Researcher: The target is an acyl-CoA thioesterase.

Target sequence: MVYTTKKPLRFGDCDPSGIAYFPSYLNILVGVLEDFFASLGFPWKAMTDERRIGVPTVRLDLTFRRPGFQGDELDFALAVHGIGRSSLDMEHTVSARGIELWTAKHRIVATSLDSHASLPWPDDIRTALTSHLETPHAHHPAT

Starting binder: GEVELVVPAGQAYAVALAAASFFFNLPGGDKRIIFEIPEDDLLFPDPDALVVITIPLKKVDDDDDDLYELTIRIRKKKQ

Here is the predicted structure of the unmutated complex.
């Protein structure tokens, strides 16, 4: 299941020519990831304050092909491609005006805010993330 | 060739973001920006601890189109 959401590109997100700043995109993307976890029943405030779990990014691989402009409605699509012991592999696709603007391959790692070490996904969070797992390549008949 | 920057951990995000923003704004071609942090260095609880930001200096192969790539690696500074 692909998670989708829409985010406006606002005046403050863009340079004087109306083209989006790079930091604006990262701030919006982090918010989309937070919204995804919240949609699964895991708002980040509860994760950090009650469970002491952070989800820092260990890899973010972005490819920008087209500019976004002030007033665009950005269509974000988040696909879960893999779930490890402590990791989550996602791909983000960002479109506006029916055109793909940029994509990102994104890995996060569940991390204890007390020990600062990675930790296995708790069972409830793992189950929710697994329900969104996309099959990224062809499946063989035997499986 | 690589550029290495040694900064306090509390400054690492701002420095990485500034480098990426400068690269993003360069004219011409598509841009690929890669951020990497080793798993053993996921959190930096001491903001004054030193980290190393490594930026490899290379151009991506342009067989198909103009694609320029920036990689930024951040890791804990070892003794």
């Amino acid at each position: 299941m692909v998670y989708t959401t829409k985010k406006p590109l606002r005046f403050g997100d863009c340079d004087p020519s109306g083209i989006a700043y790079f930091p604006s995109y990262l701030n919006i993307l982090v918010g989309v990831l937070e919204d995804f976890f919240a949609s699964l029943g895991f708002p980040w405030k509860a994760m950090t304050d009650e469970r002491r779990i952070g989800v820092p990014t260990v890899r973010l691989d972005l490819t920008f092909r087209r500019p976004g402009f002030q007033g665009d409605e950005l269509d974000f699509a988040l696909a879960v491609h893999g779930i490890g012991r402590s990791s989550l592999d996602m791909e983000h696709t960002v479109s506006a005006r029916g055109i793909e603007l940029w994509t990102a391959k994104h890995r996060i790692v569940a991390t204890s805010l007390d020990s600062h070490a990675s930790l296995p996904w708790p069972d409830d969070i793992r189950t929710a993330l697994t329900s969104h797992l996309e099959t990224p390549h062809a499946h063989h008949p035997a499986t | 060739g690589e550029v290495e920057l040694v900064v306090p951990a509390g400054q690492a995000y701002a420095v990485a973001l500034a480098a990426a923003s400068f690269f993003f704004n360069l004219p011409g071609g598509d841009k690929r920006i890669i951020f990497e942090i080793p798993e053993d260095d996921l959190l930096f609880p001491d903001p004054d601890a030193l980290v190393v930001i490594t930026i490899p200096l290379k151009k991506v192969d342009d067989d198909d189109d103009d694609l320029y790539e920036l990689t930024i690696r951040i890791r804990k500074k070892k003794q």

Modeller: All structures and binding outcomes here come from computation, not measurement.

Researcher: What do F24→H, D30→A and D40→E do to the binder?

Modeller: The modelled interaction gets much weaker. Helix residue F24 lies against the target's F22, Y25 and F64, whereas the more polar histidine keeps only F64. On the binder's second strand, A30 loses the salt bridge to target R65. Either loss could matter. Loop position 40 has no steady contact before or after.

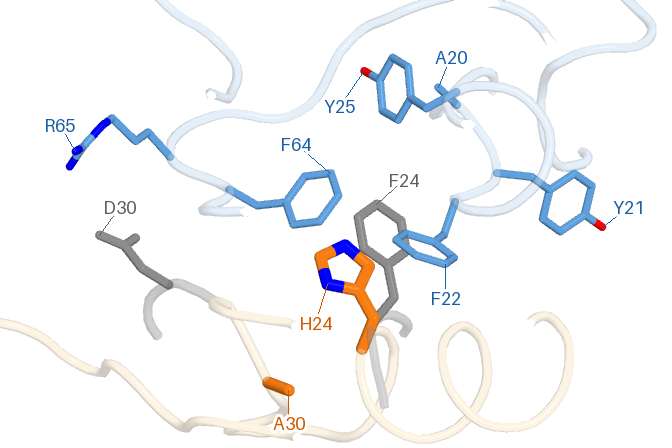
F24→H and D30→A near target F22, Y25, F64 and R65, with old side chains gray, new ones orange and target residues blue. Each close-up shows one of several predicted models, with close polar atoms joined by dashes; the description keeps to bonds found in a majority of the models.

Researcher: And A20→I, D30→Q and R32→T?

Modeller: That variant scores far below the template, the best design so far, and has no reliable pose. It enlarges a helix residue touching target F22 and removes the charges that pair with target R65 and D61, but the effects can't be separated.

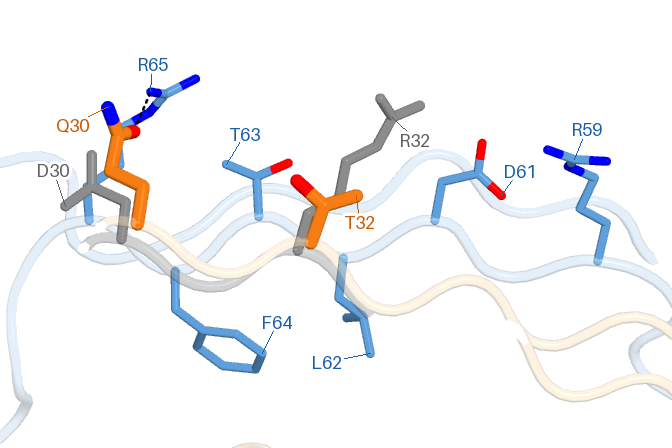
D30→Q and R32→T beside target R59, D61 and R65.

Researcher: What about I33→F alone?

Modeller: It is predicted to impair binding greatly. Strand residue 33 keeps its backbone hydrogen bond to target L62 and trades packing on F64 for L62, still touching F22. However, the binder's F35 loses its packing on target F22, L60 and L62. The larger ring probably crowds this neighbour out.

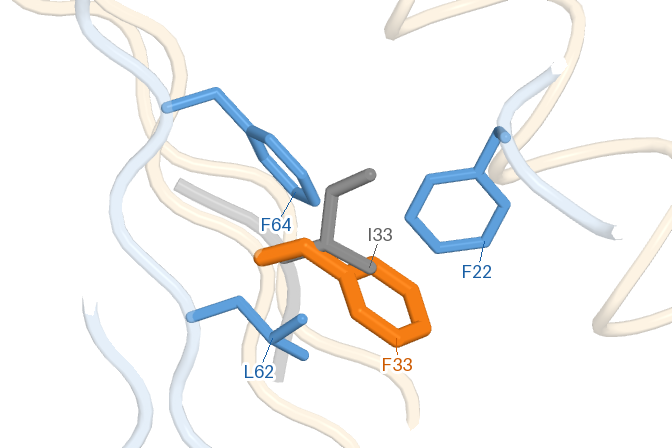
I33→F among target F22, L62 and F64.

Researcher: How do K31→E, F35→Y and L43→Y fare?

Modeller: Far below the template, with no dependable predicted pose. In the template, K31 bonds to target F64 through its backbone, F35 fills a hydrophobic patch, and loop residue L43 touches target P56. A hydroxyl may suit that patch poorly, though tyrosine isn't tested alone.

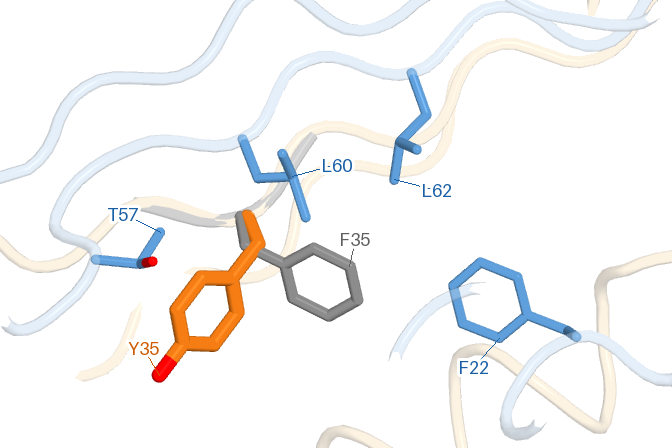
F35→Y near target F22, T57, L60 and L62.

Researcher: And L43→R?

Modeller: Predicted binding is about unchanged, so leucine stays. Arginine leaves target P56 to lie against H116 and hydrogen-bond to its backbone, apparently an even exchange.

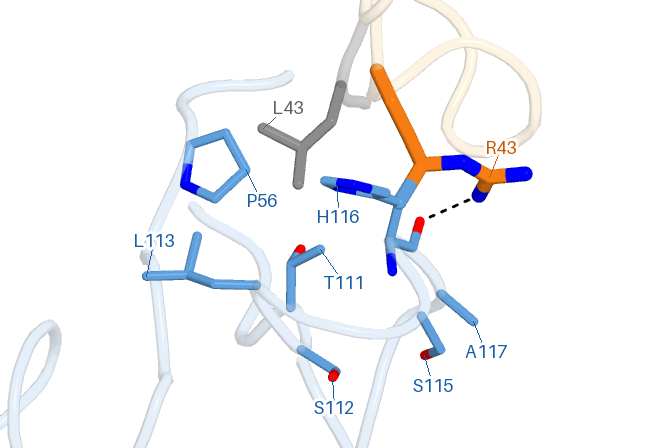
L43→R near target P56 and H116.

Researcher: What happens with R32→E, F35→Y and L42→S?

Modeller: The modelled interaction weakens sharply. E32 puts a negative charge beside target D61, where arginine forms a salt bridge. Y35 keeps its backbone bond to target L60, but its ring leaves F22, L60 and L62 for T57. Loop residue S42 gains target P56, while the binder's E36 stops packing on R59. Repulsion and the vacated patch are both plausible causes.

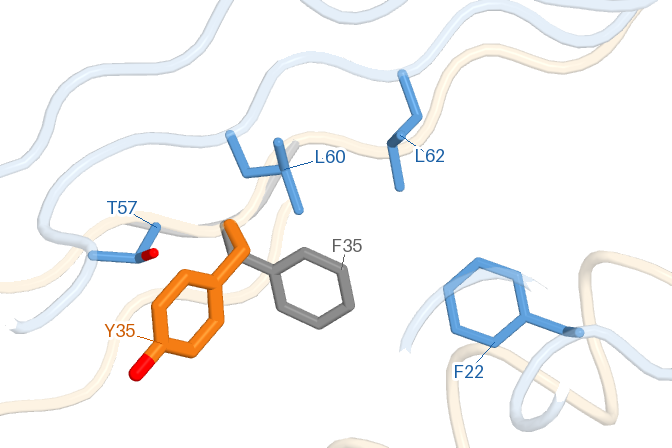
F35→Y with target F22, T57, L60 and L62.

Researcher: What about Y13→V?

Modeller: It scores level with the template and isn't kept. This helix tyrosine only grazes target L26, and valine makes no steady contact, so there seems little to lose. Elsewhere, binder L42 gains target P56 and binder L17 loses P23.

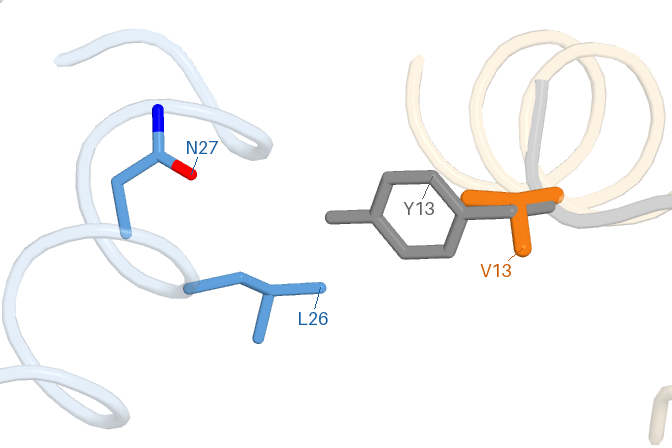
Y13→V near target L26 and N27.

Researcher: And R32→N, I34→E and I37→H?

Modeller: Together they are predicted to impair binding severely, and the pose is uncertain. N32 cannot form the salt bridge to target D61, and E34 puts an acid where isoleucine rests against that same aspartate. I37 bonds to target V58 through its backbone, so histidine's effect is harder to judge.

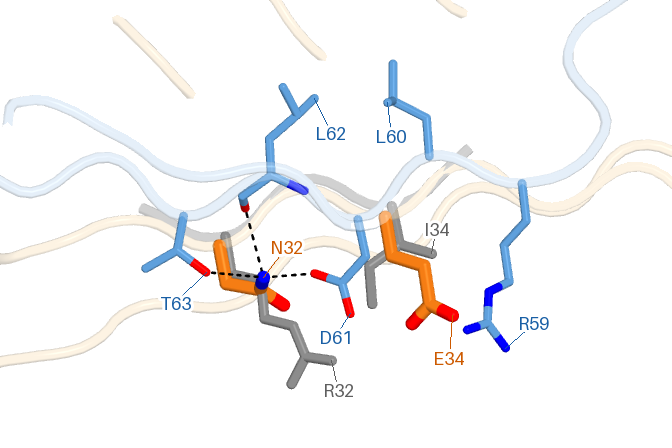
R32→N and I34→E beside target R59, D61 and T63.

Researcher: What do L17→Y, K31→L and R32→A give?

Modeller: A variant scoring far below the template, with no trustworthy pose. Tyrosine adds bulk where helix residue L17 meets target F22 and P23, and alanine removes the charge facing D61. K31's contact is through its backbone, and no substitution can be singled out.

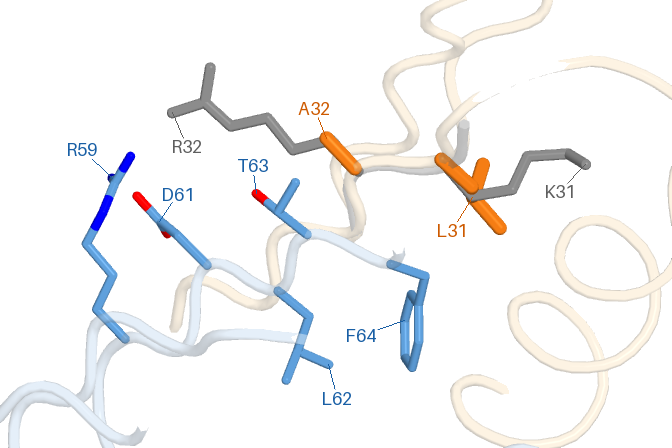
K31→L and R32→A along target D61, T63 and F64.

Researcher: How about S21→T, D40→E and Y68→L?

Modeller: The modelled interaction gets stronger, and this becomes the template. Helix residue S21 only brushes target F22 and P23, while threonine, with its extra methyl, settles against Y21 and P23. Neither position 40 nor position 68, on the fourth strand, touches the target steadily before or after. Threonine is the visible explanation, but it isn't isolated.

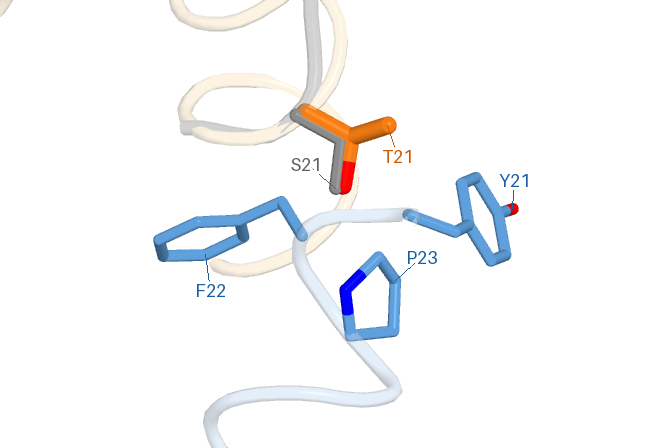
S21→T beside target Y21, F22 and P23.

Researcher: On that template, what about F35→R, E39→V and P45→E?

Modeller: They are predicted to impair binding heavily, leaving no convincing pose. Loop residues E39 and P45 touch target V109 and H116 respectively in the template. I suspect arginine most, since it brings a charge to the hydrophobic site formed by target F22, L60 and L62.

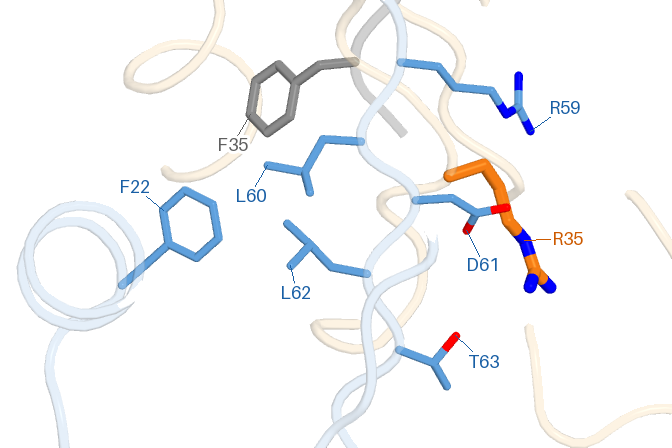
F35→R, with the variant laid onto the earlier pose, near target F22, L60 and L62.

Researcher: And T21→V, D30→W and I33→Y?

Modeller: That scores far below the template. V21 keeps threonine's contacts, and W30 lies against target R65 without a salt bridge. Y33 adds packing on target L62 and F64, while binder F24 loses Y25 and binder L42 shifts from V58 to T111. As with F33, a ring here may disturb its neighbours, though the lost charge could also count.

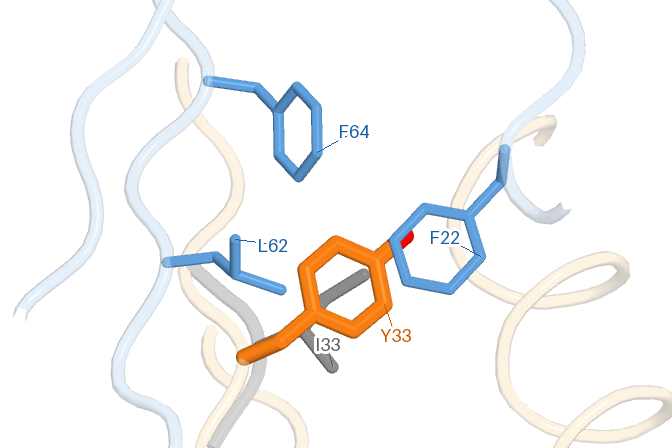
I33→Y among target F22, L62 and F64.

Researcher: What does L17→I do?

Modeller: The modelled interaction hardly changes, and leucine stays. Isoleucine keeps target P23 and exchanges F22 for L26, so either shape seems to suit this hydrophobic surface.

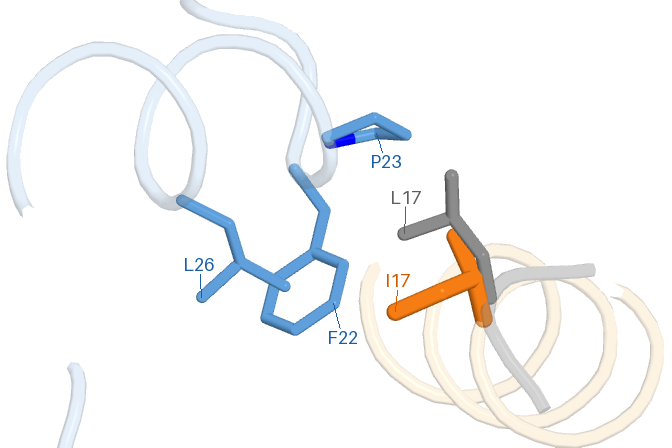
L17→I near target F22, P23 and L26.

Researcher: And A20→V?

Modeller: Predicted binding gets weaker. Both residues touch target F22, and binder I33 even gains L62, so the contacts don't explain it. Valine may fit too tightly, and it favors helices less than alanine does.

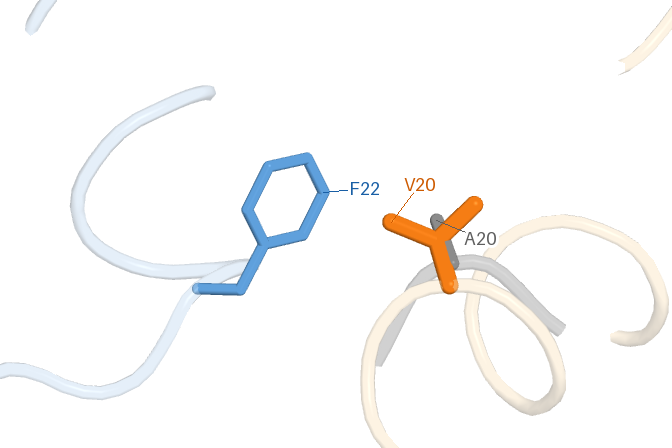
A20→V against target F22.

Researcher: What about L43→H?

Modeller: It scores about the same and isn't adopted. Leucine touches target T111 and H116, while histidine keeps H116 and hydrogen-bonds to it. That gain may be offset by binder T21, L42 and P45 losing target P23, V109 and H116 respectively.

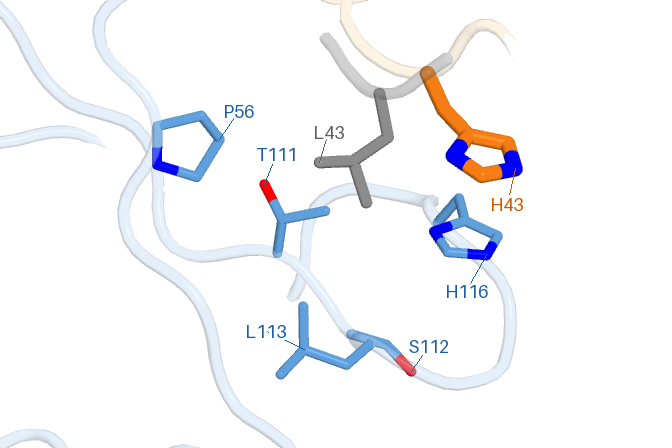
L43→H near target T111 and H116.

Researcher: And E39→V by itself?

Modeller: Predicted binding holds steady, so glutamate remains. Valine keeps target V109 and adds V58 without evident benefit. This suggests it is not the main problem in the variant that also carries F35→R and P45→E.

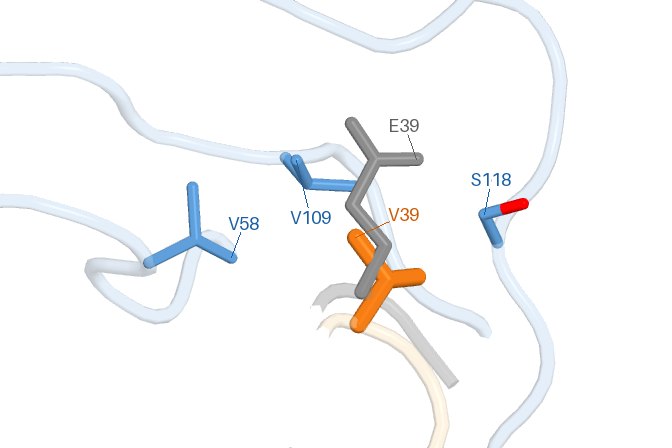
E39→V beside target V58 and V109.

Researcher: What happens with R32→Y?

Modeller: The modelled interaction gets far weaker. Tyrosine lies against target T63 and gives up the salt bridge to D61. It also removes a positive charge near target R59, and binder I33, I34 and L42 gain packing, yet none of this compensates. The salt bridge appears important, which fits every other variant replacing R32.

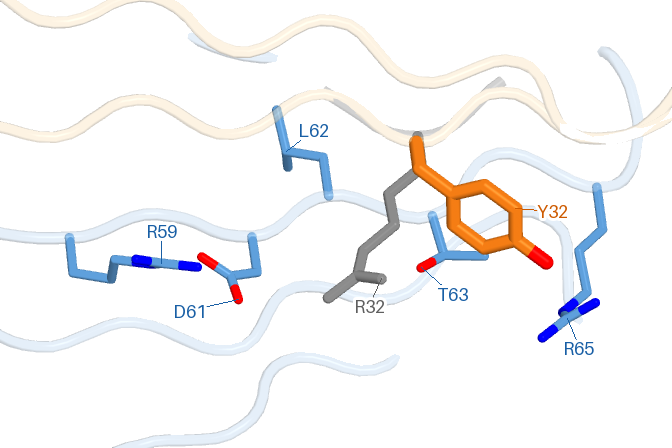
R32→Y near target R59, D61 and T63.

Researcher: And L42→A?

Modeller: It is predicted to improve binding and becomes the template. Leucine touches target P56, V58 and V109, while alanine keeps only P56. Lost contacts don't account for a gain, but a smaller side chain may let the loop sit more comfortably.

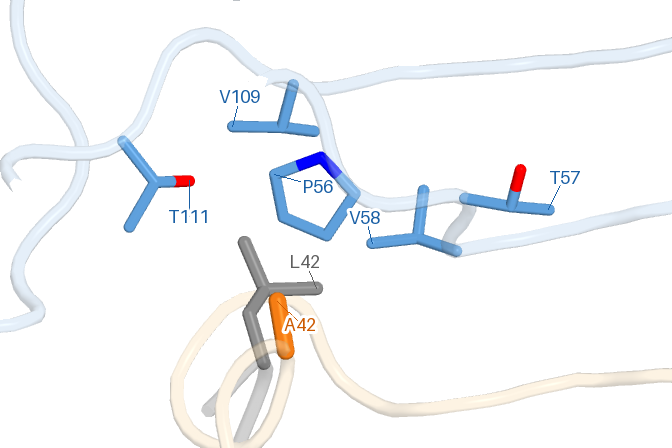
L42→A near target P56, V58 and V109.

Researcher: Which design is best overall?

Modeller: That one, carrying S21→T, D40→E, Y68→L and L42→A. It scores far above the start, with a confidently predicted interface.

Final binder: GEVELVVPAGQAYAVALAAATFFFNLPGGDKRIIFEIPEEDALFPDPDALVVITIPLKKVDDDDDDLLELTIRIRKKKQ

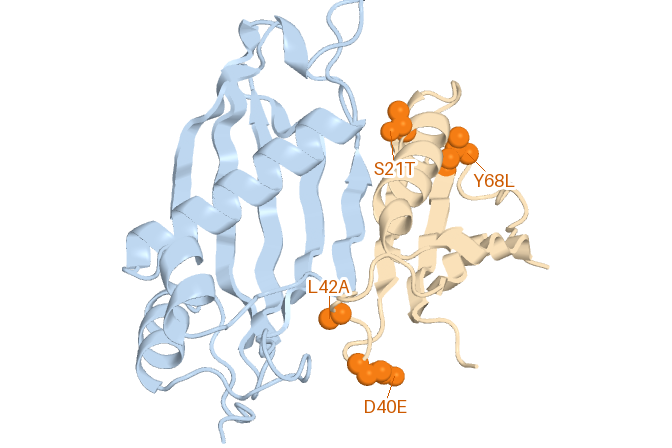
The final complex, with the target pale blue, the binder pale orange and side chains differing from the start as orange spheres.

Researcher: What does this target want from a binder?

Modeller: The predictions favor a strand paired with the target's, with the backbone of binder K31, I33, F35 and I37 bonding to target F64, L62, L60 and V58. Hydrophobic I33 and F35 cover target F22, joined from the helix by an aliphatic residue at 17, a small A20 and an aromatic F24. Threonine at 21 fits against target P23, though its benefit is seen only alongside other substitutions.

They also favor complementary charges on that strand, most clearly binder R32 opposite target D61. Binder D30 and E36 pair with target R65 and R59, but neither is tested alone. In the loop, alanine is preferred to leucine at 42, while 39 and 43 tolerate the single substitutions tried.

Avoid replacing R32, putting a ring at 33 or enlarging A20. Polar or charged replacements for F24 and F35 also look unfavorable, although that evidence comes only from combined substitutions.